Target, a superoxide dismutase family protein: MLSSGCISGCTTLFKPYEKRARAVLLPTAGNTARGTVAFVERADGMQVSYSIQGLAANRLYGFQIHEYGNCSVRDARSAGDVFALVKRLGKSTTDDPEGRMPDIRADANGVATGFIVVSDLALDGIRSVENRSIVILRLNNEASTVARRSAPRLACGVIRPQ

Starting nanobody, numbered sequentially along its chain: QVQLVETGGGLVQAGGSLRLSCAASGSTFSSYFMGWFRQAPGKEREFVATISPSGVFPYYADSVKGRFTISRDNGKNMVYLQMHSLKPEDTAIYYCAASRYLASTMTTGPQYWGQGTQVTVSS

The two are predicted to dock like this:
Amino acid sequence: MLSSGCISGCTTLFKPYEKRARAVLLPTAGNTARGTVAFVERADGMQVSYSIQGLAANRLYGFQIHEYGNCSVRDARSAGDVFALVKRLGKSTTDDPEGRMPDIRADANGVATGFIVVSDLALDGIRSVENRSIVILRLNNEASTVARRSAPRLACGVIRPQ
Amino acid sequence: QVQLVETGGGLVQAGGSLRLSCAASGSTFSSYFMGWFRQAPGKEREFVATISPSGVFPYYADSVKGRFTISRDNGKNMVYLQMHSLKPEDTAIYYCAASRYLASTMTTGPQYWGQGTQVTVSS
């Protein structure tokens, strides 16, 4: 709601409203992980807040933004590869792709909650995550991007503007 | 692809002050959260301070709040840790670190680390 005291055009010049997006994560075939991820664009980054349940207790899981907003295939292959701004050859074994976020940890009840502030992703422009997907990965001991491509995808959700 | 070099460590008397500097080279310095960690002999590396990419949001460990100030100069690709009221307990190797993110839980550490600089506080 704009202030009644606003001079012509002043509200849009002084403080833009925060952009928001949300993903509802549903389990892939044979899996139970589900939840929500909320995105809020702020001045110094994007806050990604997550609440995921149906995980195995006390374990780490991969938490990634994937290039396509398409979770329709039963193993979430339709989501494509992890989102990366530099896509020469489409893949990299040594890059730290922008879509890779810190792993998330399930507590004793199989629930992972928390937030991440990322500095190199946004809700508009070339860094936008809108209309892409969030994917939860079962991890092995390998941290490389190549190893994660073959990791089972346990849940997927399309990132939709709010 | 980010290299970090710390300078400014040394020997200082308790109650004294010291300023650490971290020079960053490589691409996209201004897009990283920059921070300082320290490791005392026989102890695990611990968080000291971090600062957001723009320099607007600093975060500090409780043990250094009010005594240490983190800042950055994105024009010079520098990060600073101004330390005041130093105590013998502050004796450690201090490491500069760079991360694409700040997380509520520490499951994954910073992506880039400097070599460290020794700070010794004598009583």

All structures and effects described here are predictions, and none rests on a binding measurement.

## Mutant 1: P53K+R100K

P53K+R100K is far less likely to bind, by the model, than the starting design, which remains the template. In CDR3, the binder's R100 forms salt bridges with target D96 and D120 and hydrogen bonds to nearby backbone, while P53 in CDR2 only grazes the target. Lysine keeps the charge of arginine but offers fewer hydrogen-bonding groups. The mutant cannot be placed reliably on the target, so the responsible substitution is unclear.

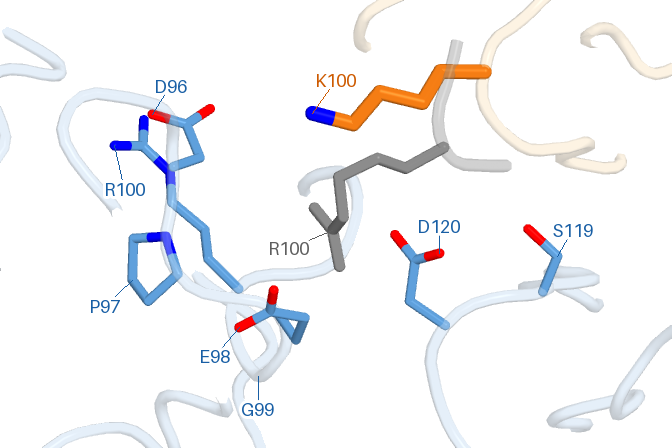
R100K near target D96, E98 and D120, with the old side chain gray, the new one orange and target residues blue. Throughout, dashed lines are the polar contacts of just the one model drawn; some don't hold up in repeat predictions, and the text doesn't count them.

## Mutant 2: Y101I+T108E

With Y101I+T108E in CDR3, predicted binding becomes more likely, and this mutant becomes the template. The smaller I101 keeps the tyrosine's nonpolar contacts with target P102 and V118, though not I116. E108 retains the threonine's contact with P102 and its hydrogen bond to the backbone of target D103, and adds a salt bridge to the target's R100. That pairing may outweigh the nearby negative charge of D103, although neither substitution is tested alone.

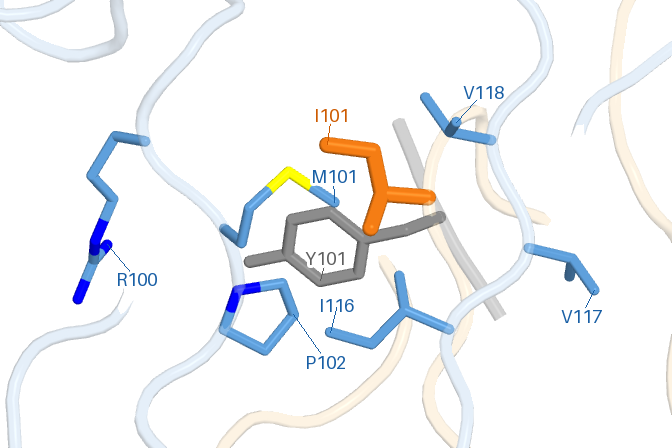
Y101I beside target P102, I116 and V118.

## Mutant 3: F33L+T105K

The model rates F33L+T105K more likely to bind, and both substitutions are carried forward. In CDR1, L33 gives up the ring's contact with target G45 but still covers V117, V118 and S119, suggesting that an aliphatic side chain suffices. In CDR3, T105 hardly reaches the target, whereas the longer K105 hydrogen-bonds to T113 and its backbone. Either change could contribute.

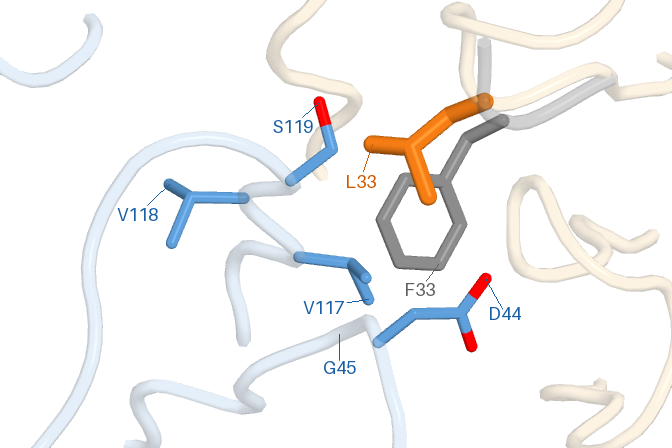
F33L near target G45, V117, V118 and S119.

## Mutant 4: F57G+L102I

F57G+L102I makes binding far less likely in the model, and the template stands. The CDR2 residue F57 lies against target R42 and A43, while L102 in CDR3 pairs through its backbone with target V117. No dependable complex emerges for the mutant. Glycine removes the aromatic surface and may loosen the loop, plausibly a greater disturbance than exchanging leucine for its isomer.

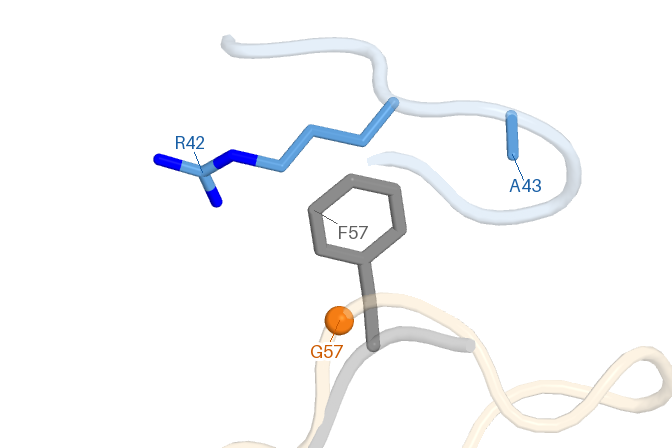
F57G near target R42 and A43, with the mutant laid onto the template's pose.

## Mutant 5: L33V+R100D

L33V+R100D is predicted to be much less likely to bind and is set aside. Valine shortens the side chain covering target V117 to S119, and aspartate puts a negative charge where the binder's arginine pairs with target D120. Repulsion and lost packing are both reasonable explanations, but the mutant's position is too uncertain to confirm either.

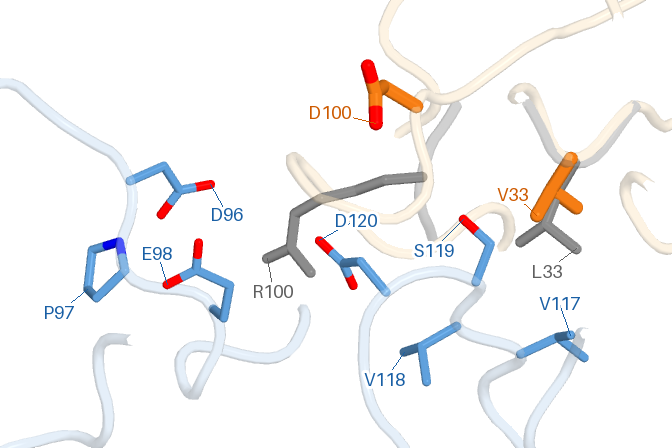
L33V+R100D near target D96, E98 and V117 to D120, with the mutant laid onto the template's pose.

## Mutant 6: P53K+V56S+L102I

By the model, P53K+V56S+L102I is more likely to bind, making it the new template. K53 keeps the proline's contact with target S119, adds a hydrogen bond to its backbone, and uses its own backbone to bond with target D44, as proline cannot through its nitrogen. S56 supplies another hydrogen bond to D44 where valine had no steady contact. I102 preserves the pairing with target V117.

The added CDR2 bonds may explain the gain. Since P53K and L102I are accommodated here, suspicion for the earlier losses shifts toward R100K and F57G, though the surrounding sequence differs.

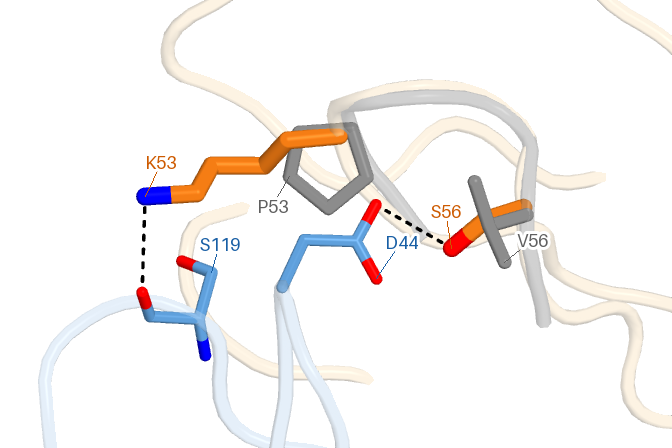
P53K+V56S beside target D44 and S119.

## Mutant 7: Y59W+I102R

Predicted binding is far less likely for Y59W+I102R, leaving the template unchanged. The binder's Y59, in CDR2, rests against target Q47, F115 and V117, and tryptophan may be too bulky there. Arginine brings a long, charged side chain to the position that pairs with nonpolar V117. The model finds no convincing arrangement, so the two effects cannot be separated.

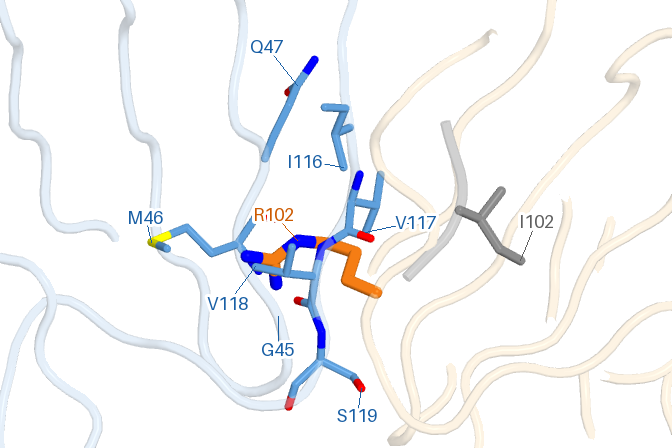
I102R near target Q47 and I116 to S119, with the mutant laid onto the template's pose.

## Mutant 8: I102V+A103I

I102V+A103I is about as likely to bind as the template, by the model, and is not adopted. V102 maintains the backbone pairing with target V117. The binder's I103 extends the alanine's contact with target P102 to Y50 and I116, yet this extra nonpolar contact brings no net benefit to the pair.

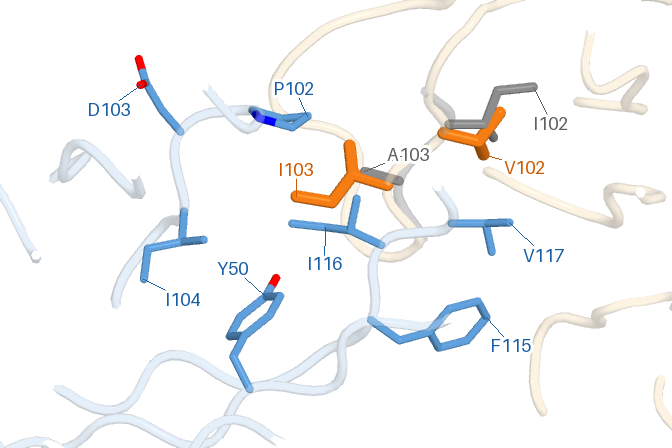
I102V+A103I near target Y50, P102, I116 and V117.

## Mutant 9: A103S+P110V

A103S+P110V raises the predicted likelihood of binding and becomes the template. The binder's S103 touches target P102 just as alanine does, and neither residue at CDR3 position 110 contacts the target steadily. Nearby, binder K105 trades its bond to the backbone of target T113 for contact with G114, and M106 replaces T107 against target L60. The loop may settle differently without proline, but the contacts offer no clear explanation.

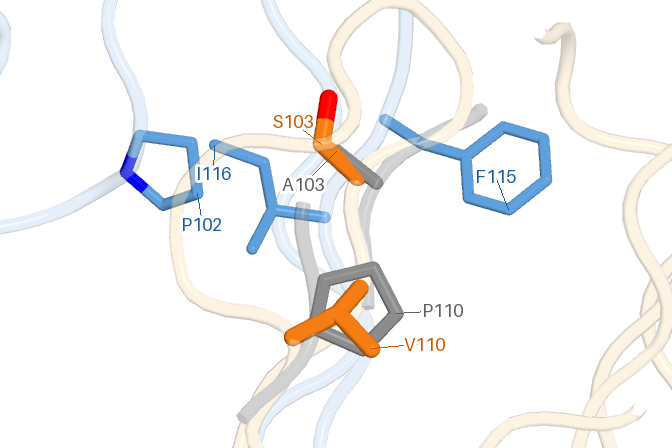
A103S+P110V, shown with target P102, F115 and I116.

## Mutant 10: Y59D+I101P+I102D

The model makes Y59D+I101P+I102D far less likely to bind, so the template is kept. The nanobody adopts a different pose. D59 pairs with target R20, close to the like charge of E18, abandoning the tyrosine's hydrogen bond to R42 and its packing. P101 loses the isoleucine's contacts with target M101, P102, I116 and V118, and D102 no longer pairs with V117. One new salt bridge apparently cannot replace this nonpolar core.

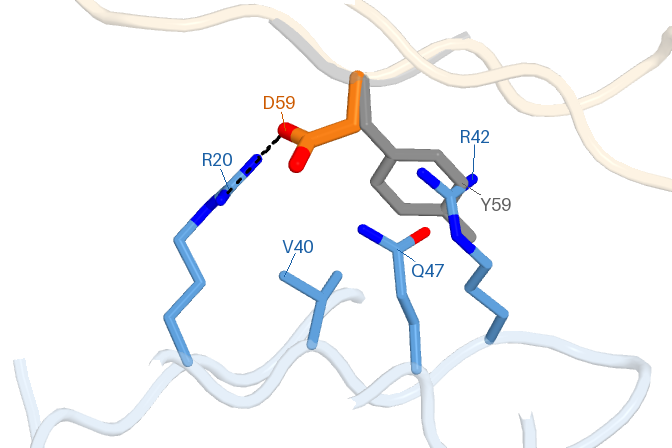
Y59D near target R20, V40, R42 and Q47, with the template laid onto the new pose.

## Mutant 11: Y59L+E108V

Y59L+E108V leaves the nanobody much less likely to bind in the model and is not retained. The pose again changes, with L59 against target E18, V40 and R42 instead of Q47, F115 and V117. V108 cannot form the glutamate's salt bridge to target R100 and only brushes P102 and D103. Removing polar anchors from two loops at once may be what dislodges the binder.

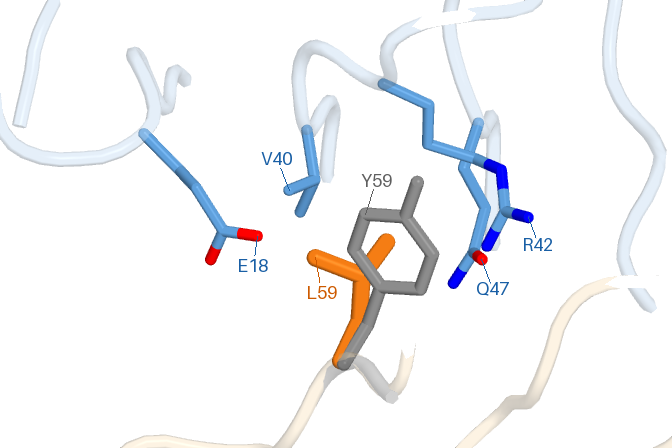
Y59L near target E18, V40, R42 and Q47, with the template laid onto the new pose.

## Mutant 12: S54G+R100L

For S54G+R100L, the predicted likelihood of binding scarcely moves, and the template stays. G54 loses the hydroxyl's bond to target D44 but keeps the backbone bond. L100 forfeits the salt bridge to target D120 while retaining its backbone bonds with S119. The binder's arginine therefore seems dispensable here, so loss of its contacts is an incomplete explanation for the lysine and aspartate mutants.

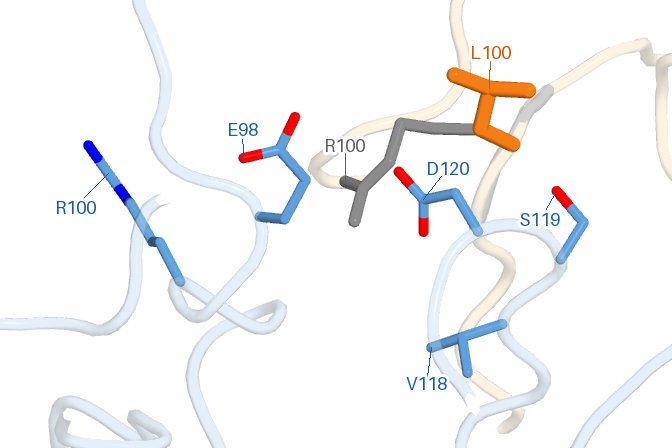
R100L near target E98, S119 and D120.

## Mutant 13: K53P+K105G+E108S

K53P+K105G+E108S is modelled as roughly as likely to bind as the template, which it does not replace. P53 still touches target D44 and S119 but loses the backbone bond to D44. G105 gives up contact with target G114, and S108 lacks the salt bridge to target R100. These contacts appear nonessential in this background, which points toward Y59L as the larger problem in mutant 11.

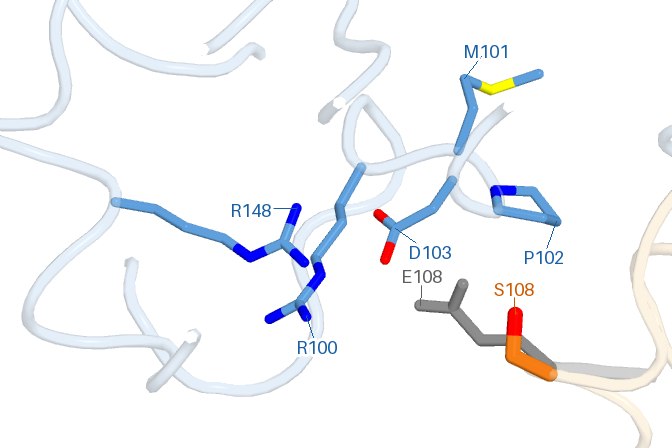
E108S near target R100, P102 and D103.

## Mutant 14: S52D+Y59R+I102D

With S52D+Y59R+I102D, binding is far less likely by the model, and the template is unchanged. No trustworthy pose is obtained. Aspartate replaces a CDR2 serine that hydrogen-bonds to target D44, and arginine replaces a tyrosine that bonds to target R42, so both could meet like charges. D102 also places an acid beside target V117. Any of the three might be responsible.

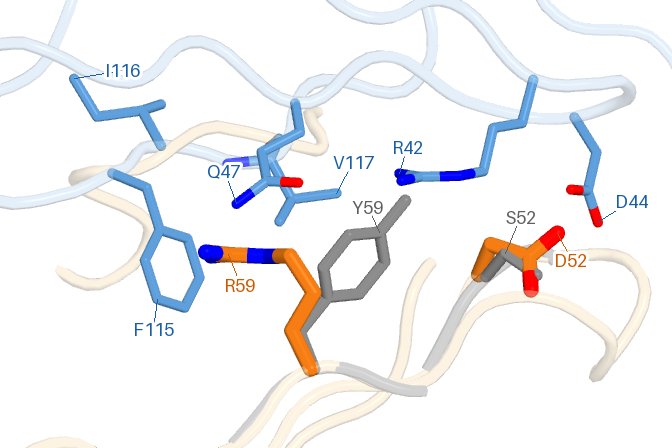
S52D+Y59R near target R42, D44, Q47 and F115, with the mutant laid onto the template's pose.

## Mutant 15: F57Y+M106V

F57Y+M106V has little effect on the predicted likelihood of binding and is not carried forward. Y57 keeps a ring against target R42 and adds a hydrogen bond to it, while the shorter V106 largely withdraws from target L60. The changes may offset each other, or both may matter little.

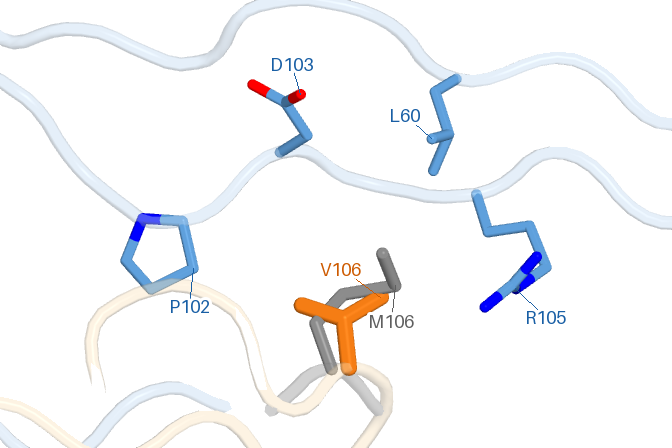
M106V near target L60, P102, D103 and R105.

## Mutant 16: I102L+S103L

The model judges I102L+S103L far less likely to bind, and the template holds. The backbone pairing with target V117 passes from binder residue 102 to 103, and L102 moves onto target P102, I116 and V118, a surface previously covered by I101. Binder L33 also loses contact with V118 and S119. CDR3 thus appears to slip by one residue. Earlier templates carry L102, which implicates L103 or the combination, although the tolerance of I103 argues against bulk alone.

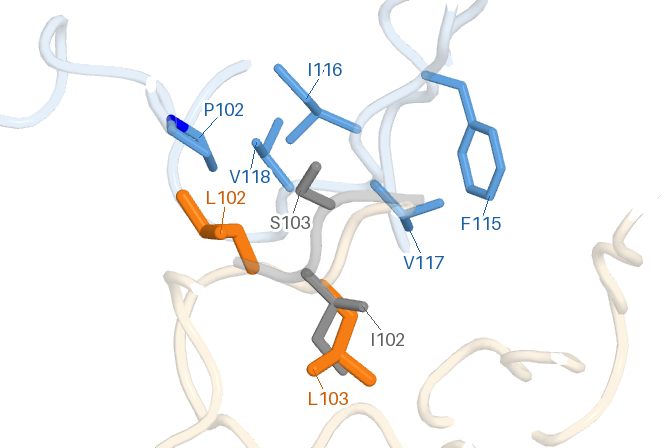
I102L+S103L along target P102 and F115 to V118.

## Mutant 17: S56D+S103A

S56D+S103A is predicted to be about equally likely to bind, so the template remains. D56 loses the serine's hydrogen bond to target D44, and A103 keeps the contact with target P102. The tolerated return to alanine hints that P110V matters more in mutant 9, though the accompanying substitution prevents a clean comparison.

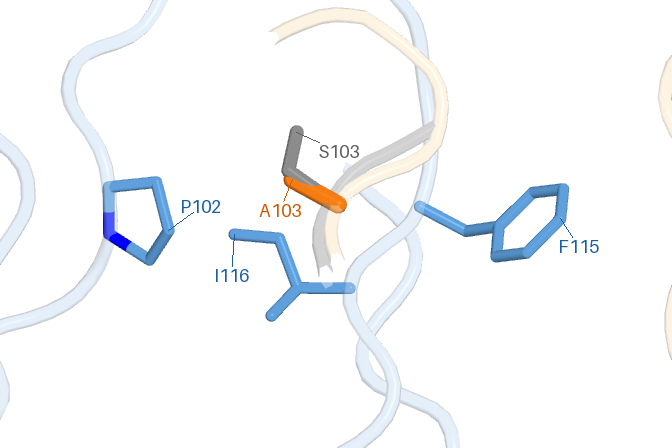
S103A beside target P102, F115 and I116.

## Mutant 18: S54R+R100P

By the model, S54R+R100P is no more or less likely to bind to any clear degree, and it is not adopted. R54 loses the serine's side-chain bond to target D44 but lies against that residue, keeps the backbone bond and reaches the backbone of A43. P100, like leucine, loses the salt bridge to target D120 while preserving backbone bonds with S119, again suggesting that the main chain matters most here.

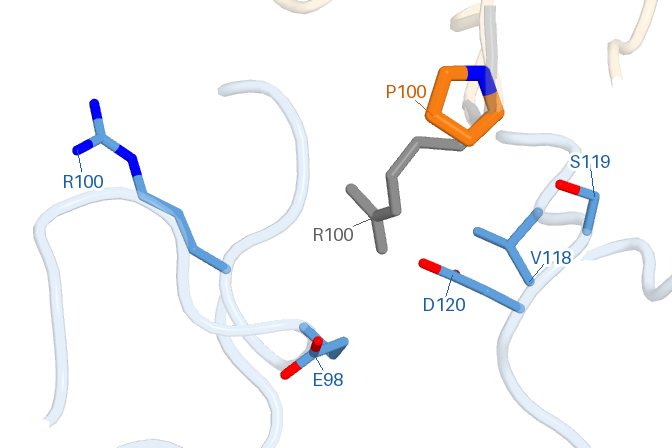
R100P near target E98, S119 and D120.

## The final design and the target's preferences

The best design overall is mutant 9, predicted to be far more likely to bind than the start, with a confidently modelled interface. It carries F33L+P53K+V56S+Y101I+L102I+A103S+T105K+T108E+P110V.

Final sequence: QVQLVETGGGLVQAGGSLRLSCAASGSTFSSYLMGWFRQAPGKEREFVATISKSGSFPYYADSVKGRFTISRDNGKNMVYLQMHSLKPEDTAIYYCAASRIISSKMTEGVQYWGQGTQVTVSS

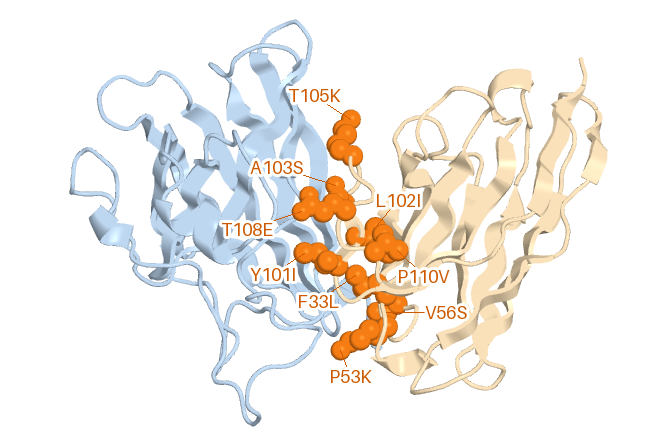
The final complex, with the target pale blue, the binder pale orange and side chains that differ from the start as orange spheres.

The predictions favor a CDR3 whose backbone at 100, 102 and 104 pairs with target S119, V117 and F115. Around this pairing they favor nonpolar side chains: isoleucine at binder 101 against target P102, I116 and V118, an aliphatic residue at 102, and leucine at 33 over V117 to S119. In CDR2 they favor hydrogen-bond donors around target D44, notably S52, an aromatic residue at 57 against R42, and tyrosine at 59. Every replacement of Y59 accompanies a large predicted loss, though none is tested alone.

The binder's R100, K105 and E108 make useful-looking contacts but can be replaced in some combinations. The predictions argue against charge at binder 102, glycine at 57, acids at 52 or 100, lysine at 100, and adjacent leucines at 102 and 103, with the caution that each is observed only alongside another substitution.